# Fitting a nanobody to a BLUF domain

A loop phenylalanine, offering its ring beside a leucine and several acidic side chains, is the landmark of this site on a BLUF domain-containing protein from Rhodobacterales.

Target sequence: MFKTFRLIYKSIPFGYDQNILNGILSDAINYNKKNNITGALVCRDDIYLQLLEGPEQAVNYTYQKILDDDRHLEVELLVKEHCNKRIFPKWNMKDDPAKTWFWNKEEVRSGVFKTLNKSKIIAVFEKIAKETSN

Starting nanobody: EVQLVESGGGLVQPGRSLTLSCAASGFDEDFPQVGWYRQAPGKQRELVAAIAKKFIFYADSVKGRFTISRDNAKNSIYLQMNSLRPEDTALYYCARRSRLDGKSTYLYWGQGTQVTVSS

A model of the two together, with the target as the first chain:
């Protein structure tokens, strides 16, 4: 039985335009597909929020590359856990800077992630998975 | 020992220019990711400009007026600030990305240099 490993992090975008986002998406699709990693990347000009799911060694290795990626600042690990079932069977990228299902720019700037429990963070991704499966 | 030293701040009239510099020492990375941040009284600290190996970023409020550059020989980062406005008044910080461990990255901060733009 496969154990699925789940990792969620946030970071601050280092530059934010369509060319940077296209490059990030292209790199993610190519690498994650080859390594059986799925998940979602939520993009807004003040925050990246990403979930990765897959084999533990592959997810951990990918995260080390993410820590060194120049396209963002202040990478912070939020969730790291084993799970039995993926939230995302396929890779997803969501550009939703102003839509309503997670924290606004003022809340992020004020440090909301320092006070959140892990279930609230996971719930954001569960909502995204529900929307993209439709 | 890690150090970031900002300099070049001062009092200037609107429309004038300043060049800020950030000298780094004690870091052992090539081409570090470095940003200039500013904090005005009563405001949150904000990213103004940043430079990495392949990328340069500017906040919308300073595009076209500020230019970030790097001198690798002097291990220094510069912020050329042209056409200064009163709203550019702030304490300006240089910050460099570093790893805390295998889990997170963080910014090392300098002490800051004051820029005041007023008549």
């Amino acid at each position: 039985m496969f154990k699925t490993f789940r990792l969620i992090y946030k970071s601050i975008p280092f530059g934010y335009d369509q060319n940077i986002l296209n490059g990030i998406l292209s790199d993610a699709i190519n690498y994650n597909k080859k390594n059986n990693i799925t998940g979602a990347l939520v993009c807004r000009d003040d925050i990246y929020l990403q979930l990765l799911e897959g084999p533990e060694q592959a997810v951990n290795y990918t995260y080390q590359k993410i820590l060194d990626d120049d396209r963002h600042l202040e990478v912070e690990l939020l969730v790291k856990e084993h799970c039995n079932k993926r939230i995302f069977p396929k890779w997803n990228m969501k550009d939703d800077p102003a839509k309503t299902w997670f924290w606004n720019k003022e809340e992020v700037r004020s440090g909301v992630f320092k006070t959140l429990n892990k279930s609230k963070i996971i719930a954001v991704f569960e909502k995204i998975a529900k929307e993209t499966s439709n | 020992e890690v150090q970031l030293v900002e300099s070049g701040g001062g009092l200037v009239q609107p429309g004038r220019s300043l060049t800020l510099s950030c000298a780094a020492s004690g870091f052992d990375e090539d081409f570090p990711q470095v940003g200039w941040y500013r904090q005005a009284p009563g405001k949150q600290r904000e990213l103004v400009a940043a430079i990495a190996k392949k990328f340069i970023f500017y906040a919308d409020s300073v595009k076209g007026r500020f230019t970030i550059s790097r001198d690798n020989a002097k291990n220094s980062i510069y912020l050329q600030m042209n056409s200064l406005r009163p709203e550019d008044t702030a304490l300006y910080y240089c910050a460099r990305r570093s790893r805390l461990d295998g889990k997170s990255t963080y910014l090392y901060w300098g002490q800051g240099t004051q820029v005041t733009v007023s008549s």

All structures and binding outcomes here are computed, not measured. Numbering runs sequentially along each chain, without an antibody scheme. Every edit is to the nanobody, and the parent is the best design so far.

## Round 1

We begin with isoleucine in place of Gln33 (CDR1) and tyrosine in place of Phe57 (CDR2). Both old residues touch target Phe14, and the glutamine hydrogen-bonds to the target backbone at Asp70 and His72. This variant matches the parent in predicted binding and is set aside. The pose shifts, Ile33 trades hydrogen bonds for packing, and Tyr57 reaches target Ile12 and Leu73. Gains and losses may cancel.

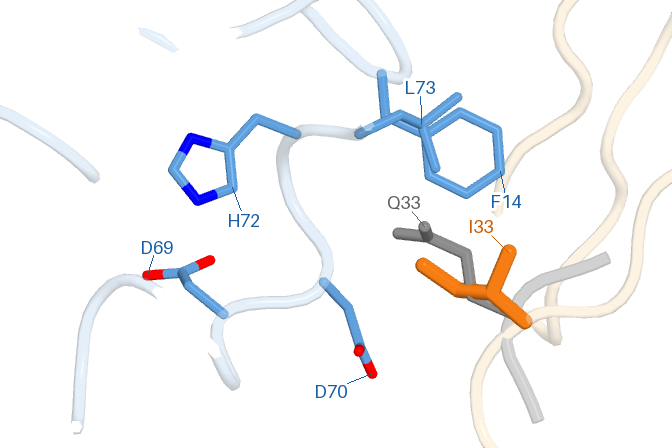
Isoleucine (orange) in place of Gln33 (gray), with target residues including Phe14, Asp70 and Leu73 in blue. Here and below, any dashes link polar atoms that lie close in one sampled model; some don't hold up in repeat predictions, and the text doesn't count them.

## Round 2

CDR3 takes leucine in place of Lys103, whose backbone bonds to target Tyr63, and valine in place of Thr105, which meets target Leu67 and Val75. Predicted affinity seems to stay where it was, so the parent stands. New hydrophobic contacts with target Leu77 and Val75 are perhaps offset by binder Arg97 losing its salt bridge to target Asp70.

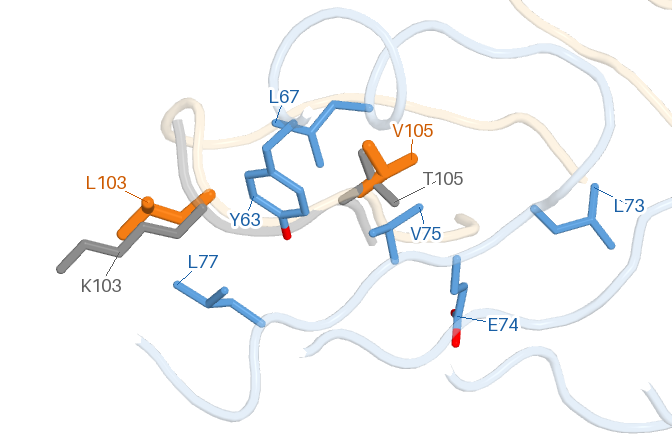
Leucine in place of Lys103 and valine in place of Thr105, with target Leu67, Val75 and Leu77.

## Round 3

Next come lysine in place of Ala52 and histidine in place of Phe57, both CDR2 neighbours of target Phe14. The variant is a worse predicted binder than the parent. No reliable pose emerges, so we can only suspect that polar groups suit the target's ring poorly.

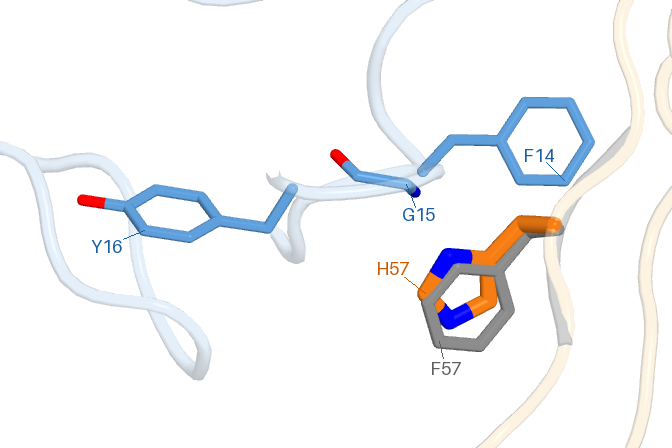
Histidine in place of Phe57, laid onto the parent's pose beside target Phe14, Gly15 and Tyr16.

## Round 4

Lysine in place of Ala52 returns, with arginine in place of Phe55 and tyrosine in place of Phe57. All three old residues touch target Phe14, and Phe55 also meets target Asp70 and Arg71. For predicted binding, the combination is strongly detrimental. The pose is again uncertain, and Lys52 is a shared suspect, though never tested alone.

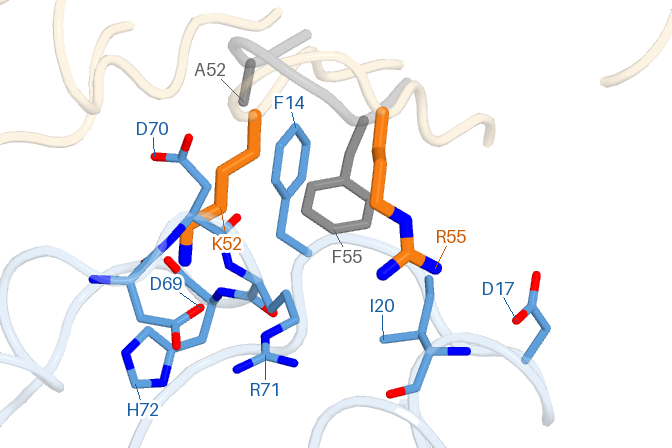
Lysine in place of Ala52 and arginine in place of Phe55, laid onto the parent's pose near target Phe14, Asp70 and Arg71.

## Round 5

Serine in place of Asp30, which has no stable contact, joins isoleucine in place of Gln33, which lies against target Phe14 and Leu73. As far as modelled binding goes, the pair is beneficial and becomes the parent. Ile33 fits against target Phe14, Asp70 and Leu73, while binder Arg97 gains a bond to the target's His72 backbone. Ser30 stays unengaged. Hydrophobic packing or less negative charge near an acidic site could explain the gain.

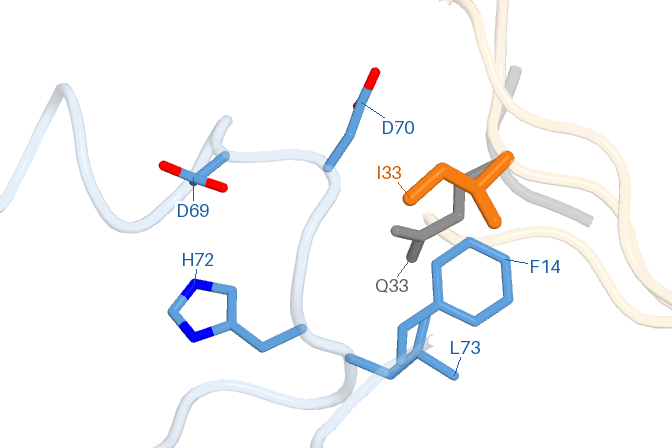
Isoleucine in place of Gln33, with target Phe14, Asp70, His72 and Leu73.

## Round 6

Now we have arginine in place of Phe55, currently touching only target Phe14, and glutamine in place of Thr105, which bonds to the target backbone at Glu74 and Val75. The computed verdict is neutral, and the parent stays. In a shifted pose, Arg55 forms a salt bridge with target Asp70, but Gln105 loses the threonine's hydrogen bonds, plausibly an even trade.

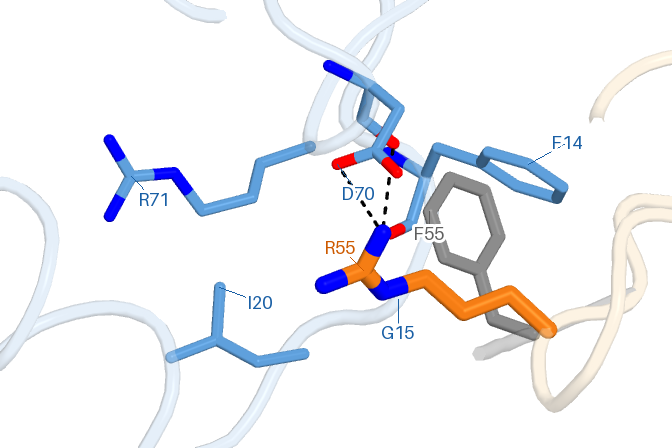
Arginine in place of Phe55 near target Phe14, Asp70 and Arg71, with the parent laid onto the new pose.

## Round 7

Arginine in place of Phe55, beside target Phe14, now comes with glutamate in place of Ser104, which grazes target Leu67 and Val75. This variant outperforms the parent in predicted binding, and both edits are kept.

Arg55 lies along target Phe14, bonds to the target backbone and pairs with target Asp70, putting both its aliphatic stem and charged tip to work. The pose shifts, letting framework Tyr37 and Gln44 bond to target Glu74 and Lys114, respectively. Glu104 has no steady partner, so retaining Thr105 may be what distinguishes this from round 6.

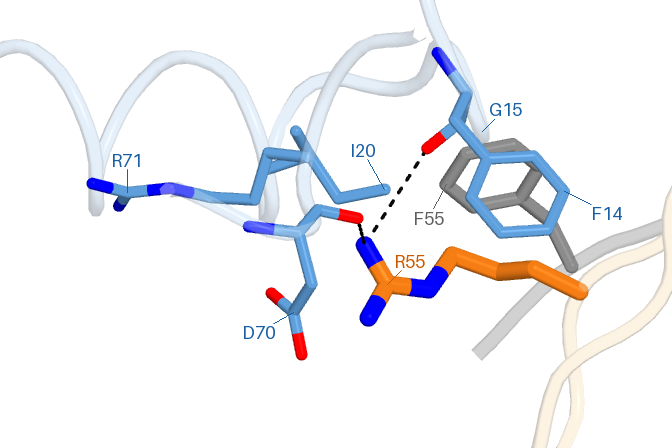
Arginine in place of Phe55 near target Phe14, Gly15 and Asp70, with the previous parent laid onto the new pose.

## Round 8

Glycine in place of Ser98 and proline in place of Gly102 alter CDR3 residues without lasting target contacts. They appear to leave predicted affinity lower. Pro102 touches target Gln64, while binder Gln44 loses target Lys114. Altered loop flexibility is a possible cause.

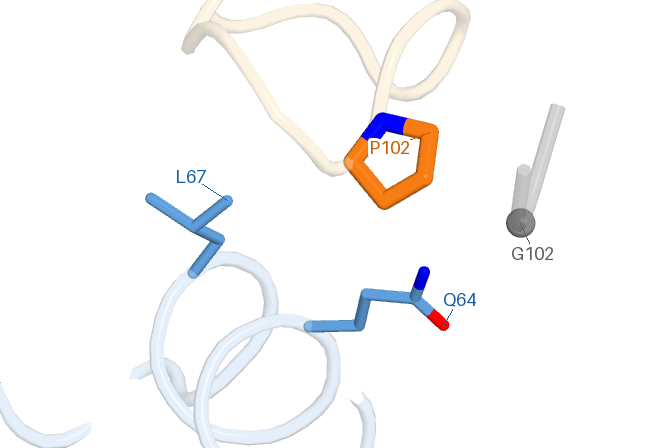
Proline in place of Gly102 near target Gln64 and Leu67, with the parent laid onto the new pose.

## Round 9

Valine in place of Ile33 and lysine in place of Arg55 change two residues that each touch target Phe14 and Asp70. The variant is a far worse predicted binder, with no dependable pose. Shorter reach and fewer hydrogen-bonding options may matter, however conservative the edits look.

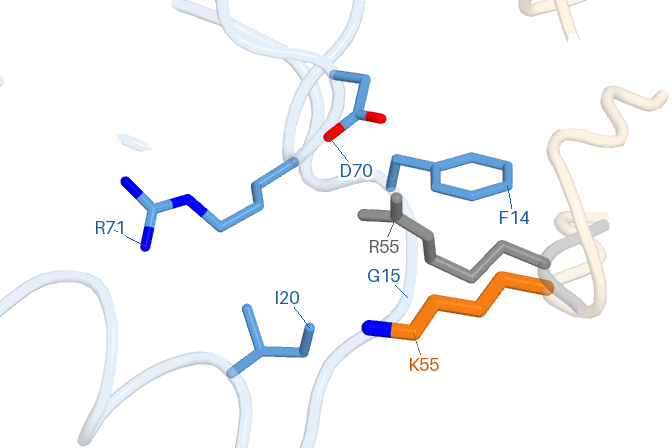
Lysine in place of Arg55, with target Phe14, Asp70 and Arg71.

## Round 10

CDR2 takes methionine in place of Ile51, which brushes target Phe14, and leucine in place of Ala52, which rests on it. For modelled binding, this is strongly detrimental. Met51 remains peripheral, while Leu52 reaches target Asp70 and binder Ile33 loses that contact. Extra bulk at position 52 may crowd its neighbours.

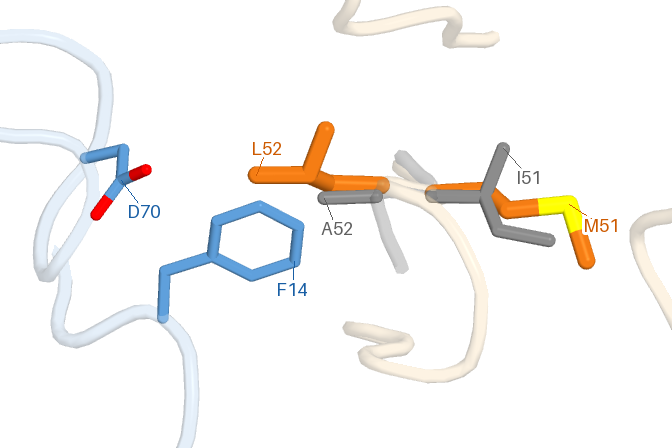
Methionine in place of Ile51 and leucine in place of Ala52, with target Phe14 and Asp70.

## Round 11

Here we have tryptophan in place of Arg97 and asparagine in place of both Gly102 and Lys103. Arg97 bonds to the target backbone at Asp69 and His72, Gly102 is unengaged, and Lys103 skims target Gln64. As far as predicted binding goes, the set is detrimental. The pose shifts, with Trp97 on target Leu73 and Glu74 and the asparagine backbones bonding to target Gln64 and Tyr63. These contacts may not repay the loss of arginine's hydrogen bonds.

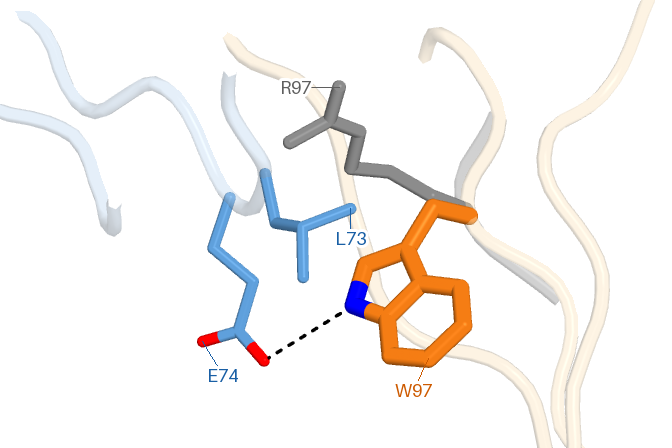
Tryptophan in place of Arg97 near target Leu73 and Glu74, with the parent laid onto the new pose.

## Round 12

Proline in place of Ile33 and tyrosine in place of Phe57 alter two residues spanning target Phe14 and Leu73. The computed verdict is destabilizing for binding. In the shifted pose neither reaches Leu73, and the framework bonds to target Glu74 and Lys114 disappear. Uncovering the leucine probably contributes.

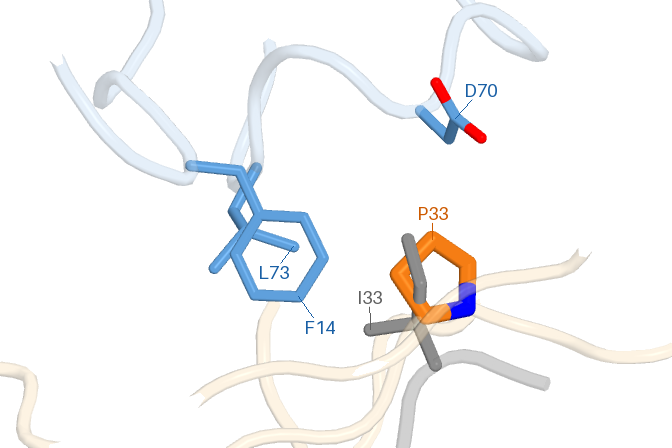
Proline in place of Ile33, with target Phe14, Asp70 and Leu73.

## Round 13

Tyrosine in place of Phe57, which covers target Ile12, Phe14 and Leu73, now accompanies asparagine in place of the unengaged Gly102. This variant underperforms the parent in predicted binding. Asn102 meets target Gln64, but Tyr57 settles on target Phe14 and Gly15, and binder Ile33 loses target Leu73. The hydroxyl may fit poorly in this parent, although tyrosine did reach the hydrophobic patch in round 1.

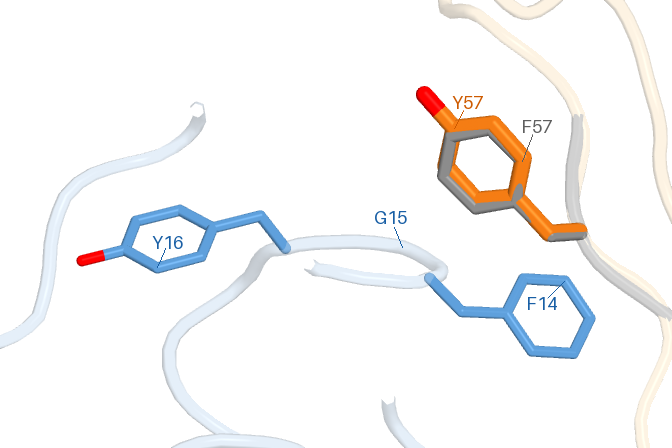
Tyrosine in place of Phe57 near target Phe14, Gly15 and Tyr16, with the parent laid onto the new pose.

## Round 14

Lysine in place of Arg55, the partner of target Phe14, Gly15 and Asp70, comes with tyrosine in place of Ser98, which has no steady partner. Predicted affinity appears far lower. Tyr98 stays unengaged, and Lys55 keeps the salt bridge but loses target Gly15 and the Phe14 backbone bond. With round 9, this suggests that charge alone cannot replace arginine, though neither round isolates lysine.

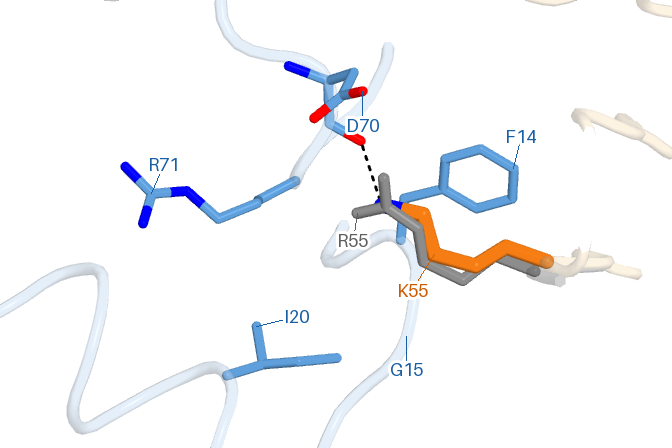
Lysine in place of Arg55, with target Phe14, Gly15 and Asp70.

## Round 15

CDR3 takes alanine in place of Leu100, glycine in place of Lys103 and tyrosine in place of Leu107. The old residues offer only Lys103's glancing contact with target Gln64. The variant is a better predicted binder and becomes the parent.

The Ala100 backbone bonds to target Gln64 and Asp68, and the residue nestles against target Leu67. The Gly103 backbone also bonds to Gln64, and Tyr107 to target Glu74. Smaller side chains plausibly let the loop approach the helix, but the credit is shared. Binder Arg55 loses its bond to target Phe14, so that bond seems dispensable here.

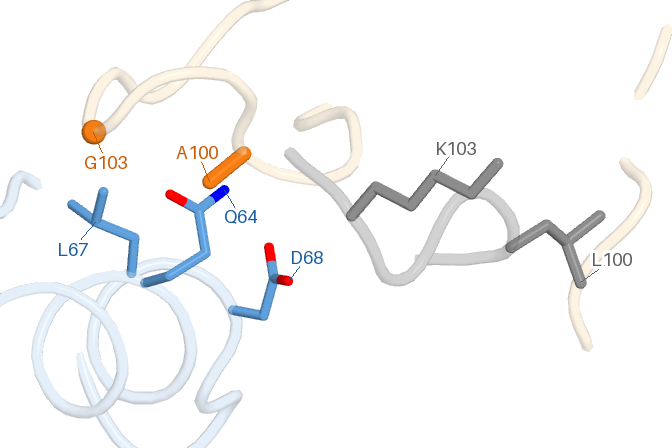
Alanine in place of Leu100 and glycine in place of Lys103 near target Gln64, Leu67 and Asp68, with the previous parent laid onto the new pose.

## Round 16

Methionine in place of Phe57 changes the ring on target Ile12, Phe14 and Leu73, and threonine in place of Tyr107 changes a partner of target Glu74. For predicted binding, the pair is strongly detrimental. Met57 touches only target Pro13 and Phe14, and Thr107 makes no lasting contact, probably because it is too short.

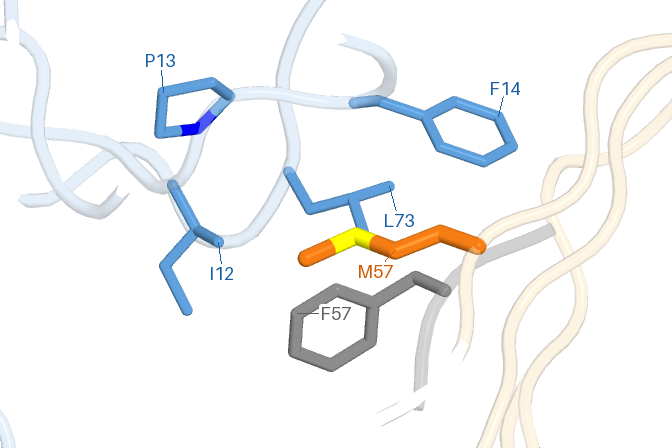
Methionine in place of Phe57, with target Ile12, Pro13, Phe14 and Leu73.

## What this target wants

The round 15 design is the best overall, predicted to bind far better than the start. It carries Ser30, Ile33, Arg55, Ala100, Gly103, Glu104 and Tyr107.

Final nanobody: EVQLVESGGGLVQPGRSLTLSCAASGFDESFPIVGWYRQAPGKQRELVAAIAKKRIFYADSVKGRFTISRDNAKNSIYLQMNSLRPEDTALYYCARRSRADGGETYYYWGQGTQVTVSS

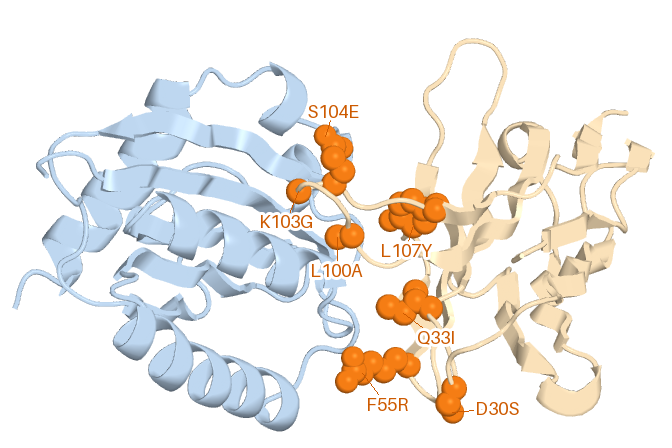
The final complex, with the target pale blue, the binder pale orange and side chains that differ from the start as orange spheres.

The predictions favor hydrophobic cover for target Phe14 and Leu73, supplied by binder Ile33 and Phe57 beside a small Ala52. They favor arginine at binder position 55 for target Asp70, and at 97 for the neighbouring target backbone. Small residues at binder positions 100 and 103 suit the helix, while binder Tyr37 and Tyr107 offer hydrogen bonds to target Glu74.

Because edits always came in groups, individual preferences are inferences. With that caveat, the predictions argue against bulk at binder position 52, lysine at 55, replacing Phe57 or Gly102, and edits that pull the binder off target Leu73.